# Designing a minibinder for the UPF0157 protein of Glutamicibacter

Target: MDKVILHESQWEQWRERAQREITELVPLVGEAKLEHIGSTSVPQMPAKDVVDILIGVEPQRIQLLAQELKAHGYDLEGNFPDHCWLSLPSRQNRQSIIHIVQIDSRRWTRRIAFRDLLRESASARAKYLSIKREAAGSTENWDAYTQSKTQVVNELLSSIGIE

Starting binder: QKLLEEDEEESEEDDELNEELEEELQELMDELLKLAQSNGKDAEYVYDDLEEIFWEAIDDGFGLETFVQFLKEFIAKLQ

Backbone model:
């Protein structure tokens, strides 16, 4: 398992990348909501150098839009009825990941709420960063790594009433 | 546009591998559902937990191969 490498915050560069990518996506996605999410969307937060964009659409559009983006050069990595994701420029050199989910679904709501919590709470940022660094240190298997991060995400969201 | 010509060949190979992984993932999820039902567990609850784990893996930049391996190990522990 490759180690996750956390970069010190490059907030200005990540914000600019996200804005450029959202601008390029708008003509392709039509009626959709687009959000910069993940640690790169939180000022002063160390993160992997990969920008995440979340696209919320009606459920019947998820896989259709994924194919439309694939036709325009996005690398479709995951193609499931309730969640598609694509890499840019490619899965071999991920600079950004585009996620397509149902608008206002649990997937949408949890990701937006988590971003907003990290933006507003220094203690939430510290707790999440602590587990990200522990996970990046040297876990022997993916199972322990995933359980630690998932538990913290669930605890933080539960603290603000998001299940 | 010129990037598409060189990346197109690599994308086609990745698409074929990815389709195989997606099929395998669906089969593993079906197997997990059967195991949960045979053990009296609520399959919907199991799917909710796995969904959050899946998001964390994607967020860290892991591909479908990692998640498929995780499911294989998880199912093996249940048997």
């Amino acid at each position: 398992m490759d180690k996750v490498i956390l970069h010190e915050s490059q907030w200005e560069q990540w914000r600019e990348r996200a804005q450029r990518e959202i601008t390029e996506l708008v003509p392709l996605v039509g009626e959709a909501k687009l959000e910069h999410i993940g640690s790169t969307s939180v000022p002063q937060m160390p993160a992997k150098d990969v920008v995440d964009i979340l696209i919320g659409v009606e459920p019947q559009r998820i896989q259709l839009l994924a194919q439309e983006l694939k036709a325009h050069g996005y690398d479709l990595e995951g193609n499931f009825p309730d969640h598609c994701w694509l890499s840019l420029p490619s899965r071999q050199n991920r600079q950004s990941i585009i996620h397509i989910v149902q608008i206002d679904s649990r997937r949408w709501t949890r990701r937006i709420a988590f971003r907003d919590l990290l933006r507003e709470s220094a203690s939430a940022r510290a707790k999440y960063l602590s587990i990200k660094r522990e996970a990046a240190g040297s876990t022997e298997n993916w199972d322990a790594y995933t359980q630690s991060k998932t538990q913290v995400v669930n605890e933080l969201l539960s603290s603000i009433g998001i299940e | 546009q010129k990037l598409l010509e060189e990346d197109e060949e690599e994308s086609e190979e990745d698409d074929e591998l990815n389709e195989e992984l997606e099929e395998e993932l669906q089969e593993l999820m079906d197997e997990l559902l059967k195991l949960a039902q045979s053990n009296g567990k609520d399959a919907e609850y199991v799917y909710d937990d796995l969904e959050e784990i899946f998001w964390e893996a994607i967020d860290d930049g892991f591909g479908l191969e990692t998640f498929v391996q995780f499911l294989k190990e998880f199912i093996a522990k249940l048997q």

All structures and binding outcomes here are computer predictions, not measurements.

## The binder's first helix and the target's arginines

I'm worried L25F+E52D might wreck binding. Should I be? The binder's L25 rests on target F80, while its E52 pairs with target R110 and R111 and touches T150 and V153.

Prediction: No, binding should improve, and both swaps are kept. F25 stays on F80, and D52 retains the salt bridges but leaves T150 and V153. Aromatic packing or the shorter acid may help.

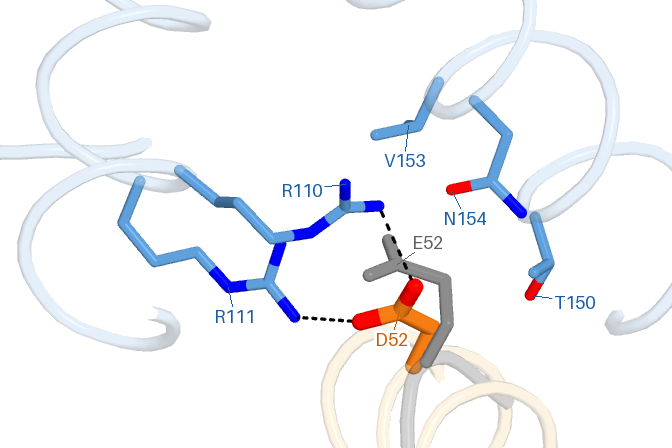
E52D near target R110, R111, T150 and V153, with the old side chain gray, the new one orange and target residues blue. Here and below, any dashes link polar atoms that lie close in one sampled model; the text goes by what most predictions agree on, which may be fewer bonds.

Would D14Q+E22V be an upgrade? Binder D14 has no lasting contact; E22 hydrogen-bonds to the backbone of target N79 and lies against N79 and F80.

Prediction: No, a large downgrade, with no reliable pose. Valine cannot make that hydrogen bond, but neither swap can be singled out.

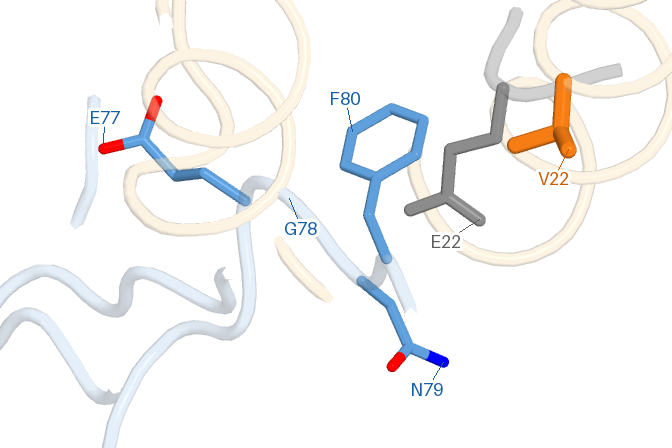
E22V overlaid on the earlier pose, near target N79 and F80.

With D48N+I53V+F67M, would binding stay the same? Binder D48 pairs with target R106, I53 touches T146 and T150, and F67 touches W85 and W142.

Prediction: No, it increases, and all three swaps carry forward. N48 still touches R106, V53 keeps T150, and M67 keeps W85. Binder D52 now pairs with R106, perhaps compensating for the neutralized D48.

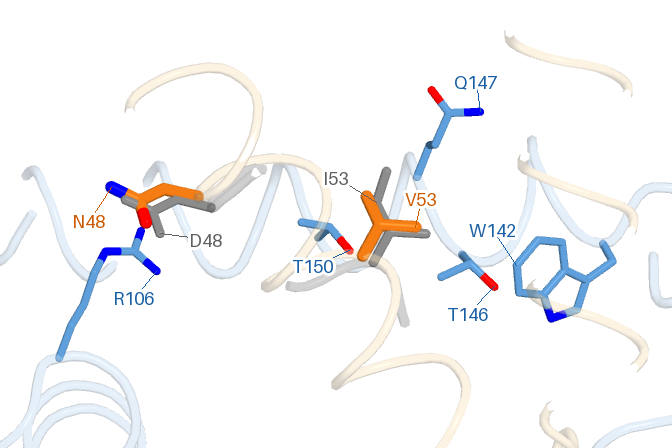
I53V and D48N near target R106, T146 and T150.

## The binder's second helix and adjoining loop

I only have budget for improvements. Does Q26M+Y47A+D59H qualify? Binder Q26 grazes target F80, Y47 hydrogen-bonds to D82 and R107, and D59 sits near the target's like-charged D52.

Prediction: It doesn't; binding falls steeply and the placement is uncertain. Losing tyrosine's hydrogen bonds may outweigh any relief from repulsion.

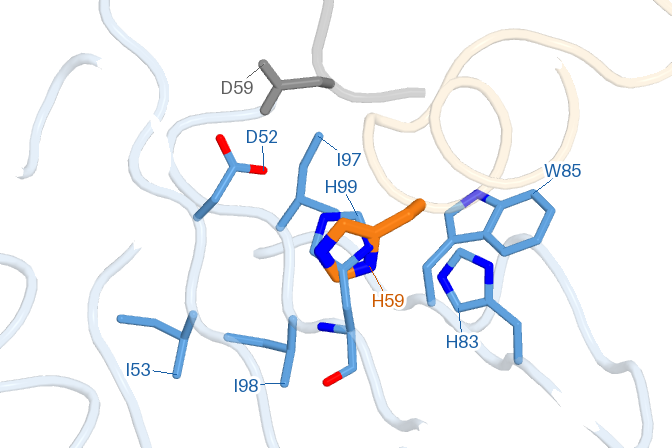
D59H overlaid on the earlier pose, near target D52, H83 and H99.

Should I fear V53I+F54Y+A57V? Binder V53 touches target T150, A57 rests on W142, and F54 has no persistent contact.

Prediction: Yes, binding is much worse. I53 keeps T150 and Y54 reaches H83 and W85, but V57 only brushes W142 and T146. Three larger side chains may hinder the helix from seating.

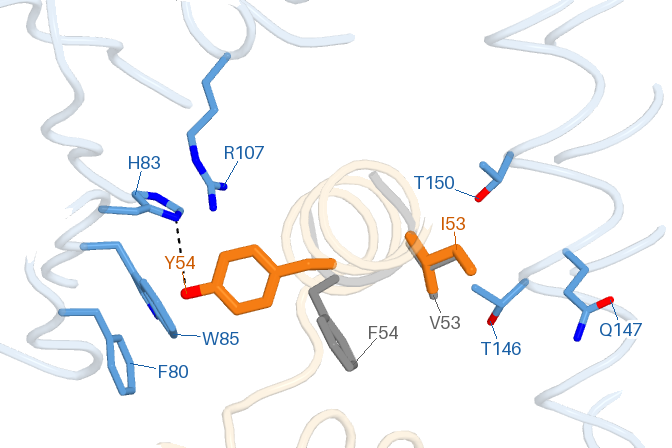
V53I and F54Y near target H83, W85 and T150.

Suppose someone swaps in F25Q+D52K+D60E. Is that an upgrade? Binder F25 lies on target F80, and D52 pairs with R106 and R110. Binder D60 touches target V4, hydrogen-bonds to Y145 and, through a backbone interaction, K48, and pairs with K149.

Prediction: No, a severe downgrade, without a dependable pose. Lysine facing arginines is a plausible cause, though it is not tested alone.

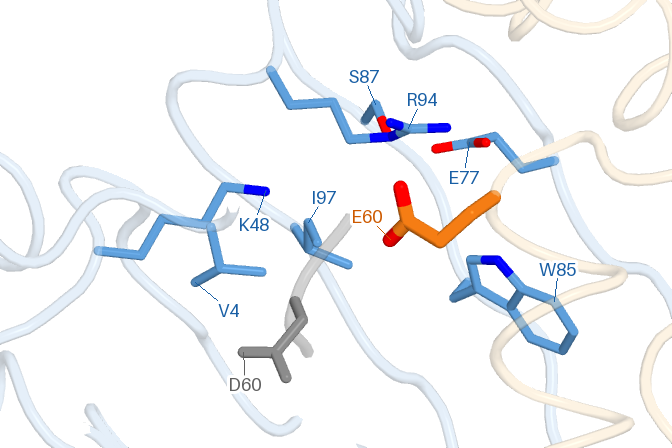
D60E overlaid on the earlier pose, near target V4, K48 and R94.

Would D52E+A57P+D60P leave binding unchanged? These binder positions meet the target's arginines, W142 and the Y145/K149 patch, respectively.

Prediction: No, it drops sharply, and no convincing complex emerges. Proline lacks the backbone NH that a helix uses, so two of them probably distort this one.

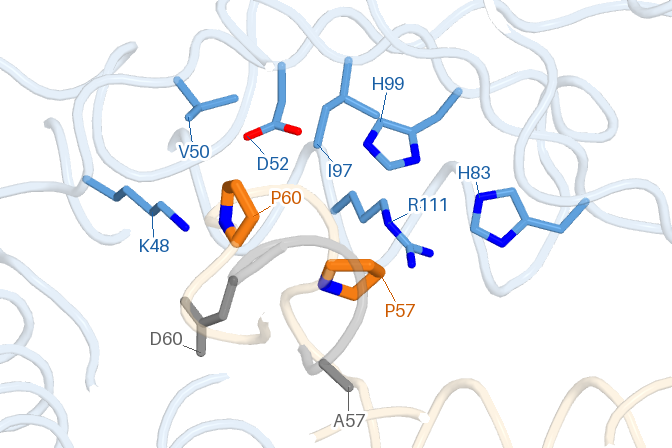
D60P and A57P near target K48, D52, H99 and R111.

Is I58T+D59F+L64H worth paying for? Binder I58 nestles against target W85 and H99, D59 neighbors target D52, and L64 touches F80.

Prediction: It isn't; binding goes far down and the pose is unresolved. Making two hydrophobic contacts polar may undermine packing on these rings.

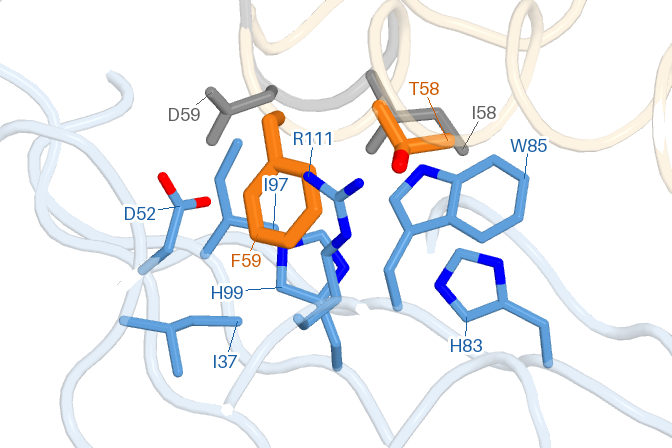
D59F and I58T near target D52, W85 and H99.

Might E22A+N48D+F62A harm binding? Binder E22 holds target N79 and F80, N48 touches R106, and F62 lies against W142 and Y145.

Prediction: Yes, badly. A22 loses contact, D48 still touches R106, and A62 only skims M1 and W142. The two alanines probably give up too much contact surface.

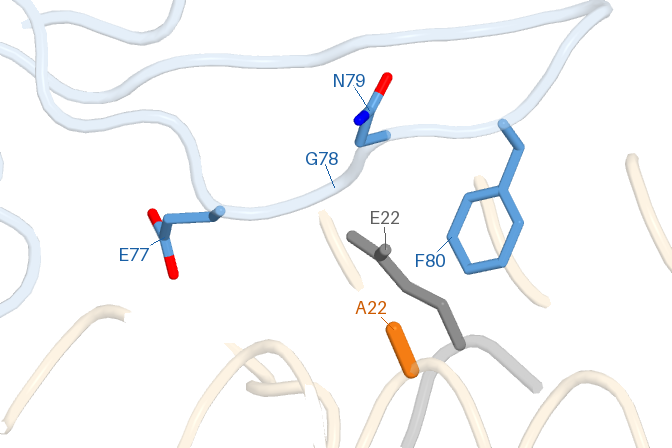
E22A near target E77, N79 and F80.

Would E22A+G61A be a step up? Binder E22 bonds to target N79, and the backbone of loop residue G61 hydrogen-bonds to R94.

Prediction: No, a big step down, with no trustworthy pose. The turn may need glycine's flexibility, but E22A appears in the previous variant too and could be responsible.

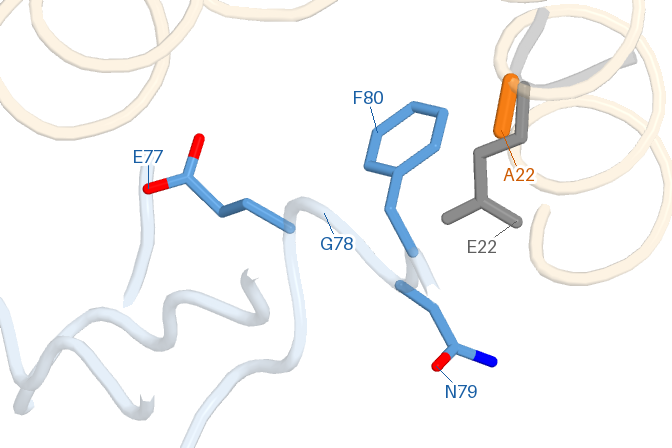
E22A overlaid on the earlier pose, beside target N79 and F80.

If N48E+I58V were the only difference, would binding hold? Binder N48 touches target R106, and I58 touches W85 and H99.

Prediction: No, it decreases greatly. E48 hardly reaches R106, while V58 keeps both partners. Binder Y47 loses its bond to R107 and D60 its packing on Y145, suggesting a subtly shifted helix.

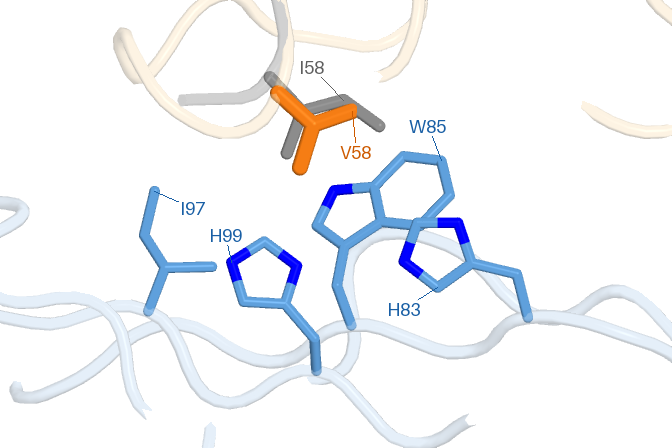
I58V near target H83, W85, I97 and H99.

## The target's surface from W142 to K149

Does Q26R+D60E earn a place in my budget? Binder Q26 grazes target F80, and D60 engages V4, K48, Y145 and K149.

Prediction: It doesn't; binding goes down. R26 settles on F80. E60 keeps K48 and K149 and still touches Y145, but loses V4 and the Y145 hydrogen bond, perhaps because it is too long.

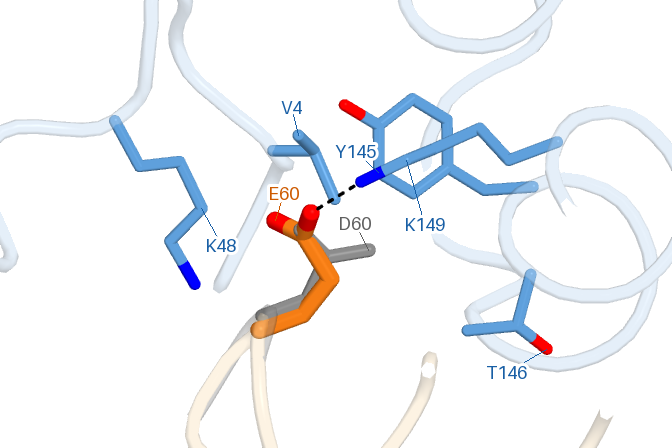
D60E near target V4, K48, Y145 and K149.

Should L4F+F70S worry me? Binder L4 makes no regular target contact, while F70 covers target W142 and D143.

Prediction: Yes, binding worsens. F4 makes no contact either. S70 touches and hydrogen-bonds to W142 but leaves D143, probably a poor substitute for a broad ring.

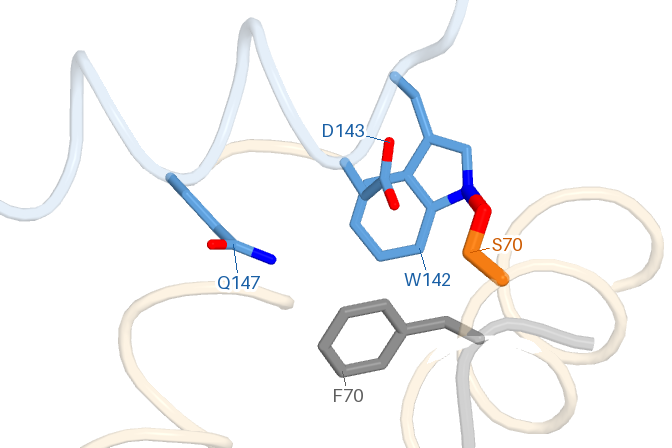
F70S near target W142, D143 and Q147.

Would swapping in F54Y+D60M be an upgrade? Binder F54 has no stable partner, while D60 bonds to target K48, Y145 and K149 and touches V4.

Prediction: No, a major downgrade. Y54 hydrogen-bonds to H83 and touches W85, but M60 retains only V4. Losing the acid's bonds is a likely cost, though both variants containing Y54 fare very poorly.

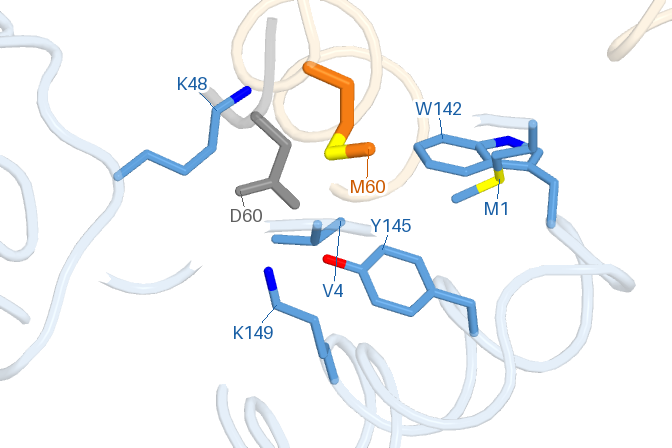
D60M near target V4, K48, Y145 and K149.

With D49Y+E73R, would binding remain level? Binder D49 has no consistent contact, and E73 lies near the target's similarly negative D143.

Prediction: No, it rises, making this the best design so far. Y49 lies against target Q147 and hydrogen-bonds to it, while R73 forms a salt bridge with D143. The added contact and the switch from repulsion to attraction could both contribute.

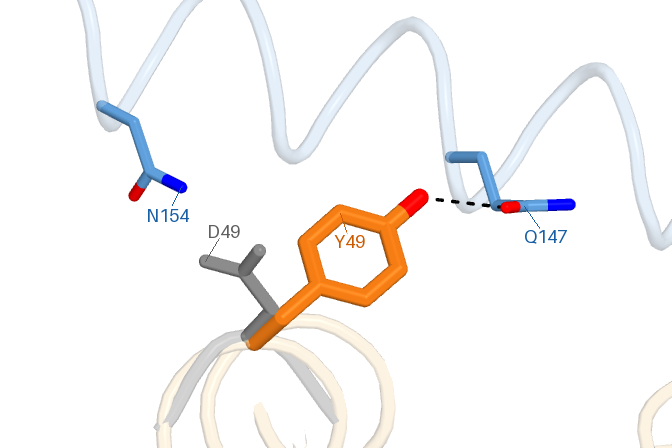
D49Y near target Q147 and N154.

## Polar positions on the binder's first and second helices

If I fund only gains, does N18D+E22V qualify? Binder N18 hydrogen-bonds to target R91 and the E77 backbone; E22 bonds to N79 and touches F80.

Prediction: It doesn't; binding is about flat, so the swaps are dropped. D18 forms a salt bridge with R91 and V22 touches F80, possibly offsetting the lost backbone bonds. E22's hydrogen bond therefore seems dispensable in this setting.

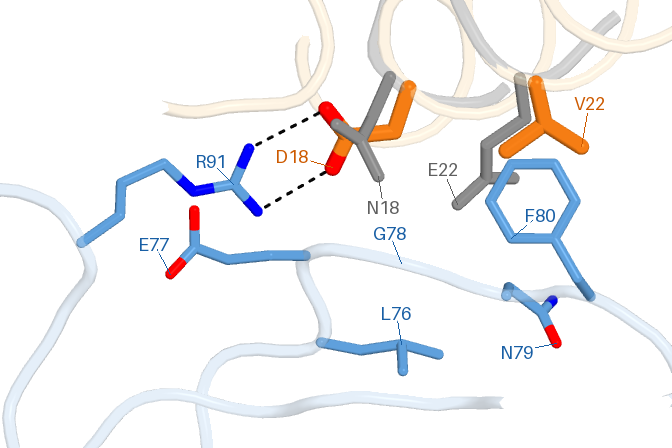
E22V and N18D near target E77, N79, F80 and R91.

Could E19K+M29E+L71M damage binding? None of these binder residues keeps in touch with the target.

Prediction: Yes, binding weakens. The replacements make no lasting contacts either. Binder W55 loses target V101 and D60 regains K48, but the contacts offer no clear explanation.

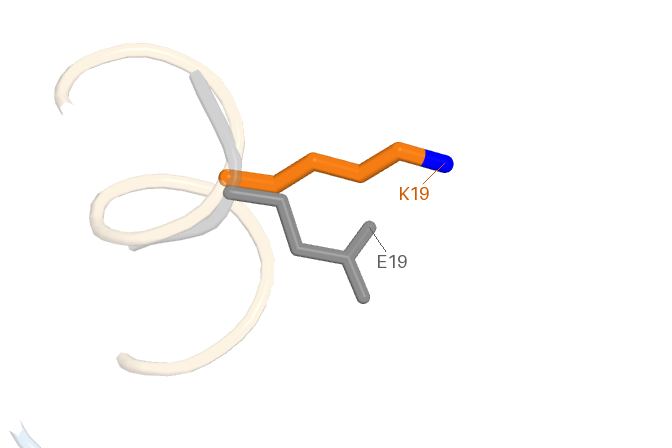
E19K, with no target residue near enough to draw.

Suppose D52L+D60E goes in. Is it an upgrade? Binder D52 pairs with target R106 and R110; D60 engages V4, Y145 and K149.

Prediction: No, a downgrade. L52 trades its salt bridges for packing on T150 and V153. E60 keeps V4 and K149 and gains a backbone bond with K48, but loses Y145. Both lost polar interactions may matter.

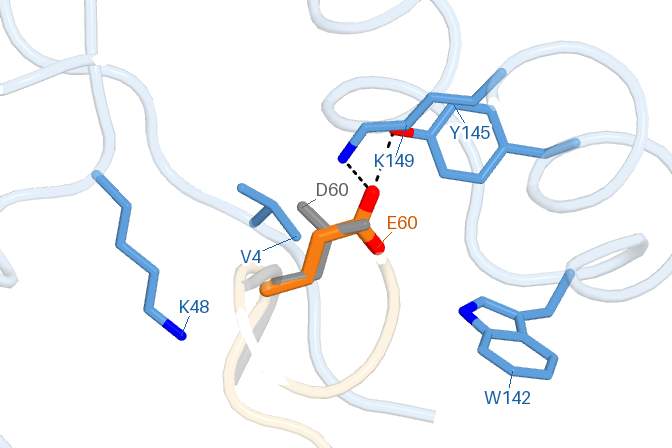
D60E near target V4, K48, Y145 and K149.

## The whole interface

The best design overall carries L25F+D48N+D49Y+E52D+I53V+F67M+E73R. It is predicted to bind far better than the start, with a confidently modelled interface.

Final binder: QKLLEEDEEESEEDDELNEELEEEFQELMDELLKLAQSNGKDAEYVYNYLEDVFWEAIDDGFGLETMVQFLKRFIAKLQ

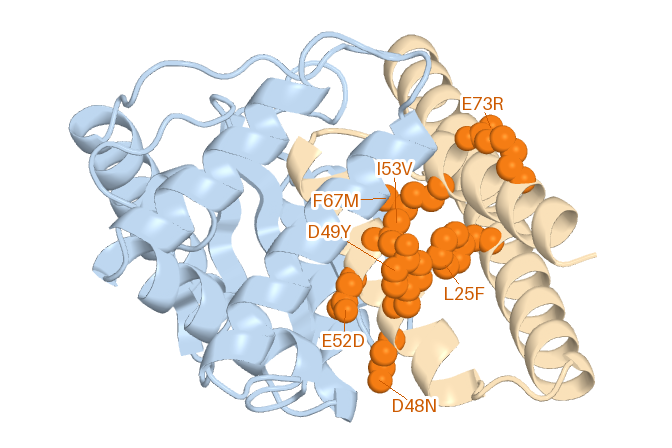
The final complex, with the target pale blue, the binder pale orange and changed side chains as orange spheres.

What does this target want? The predictions favor a second helix that meets its positive charges with acids: binder E51 at target R106 and R107, D52 at R106 and R110, E56 at R111 and K149, and D60 at K149 and Y145. Every variant replacing D60 fares worse, even with glutamate.

They also favor hydrophobic side chains on the target's rings: binder F25 and L64 on F80, W55 and I58 around H99, and F62, F70 and the small A57 on W142. At the edges, binder Y47 and Y49 hydrogen-bond to target R107 and Q147, and R73 complements D143.

The predictions argue against prolines in the second helix, a positive charge at binder position 52, acids at 48, tyrosine at 54, and shrinking the hydrophobic contacts. Since every variant combines swaps, these preferences for individual positions remain inferences.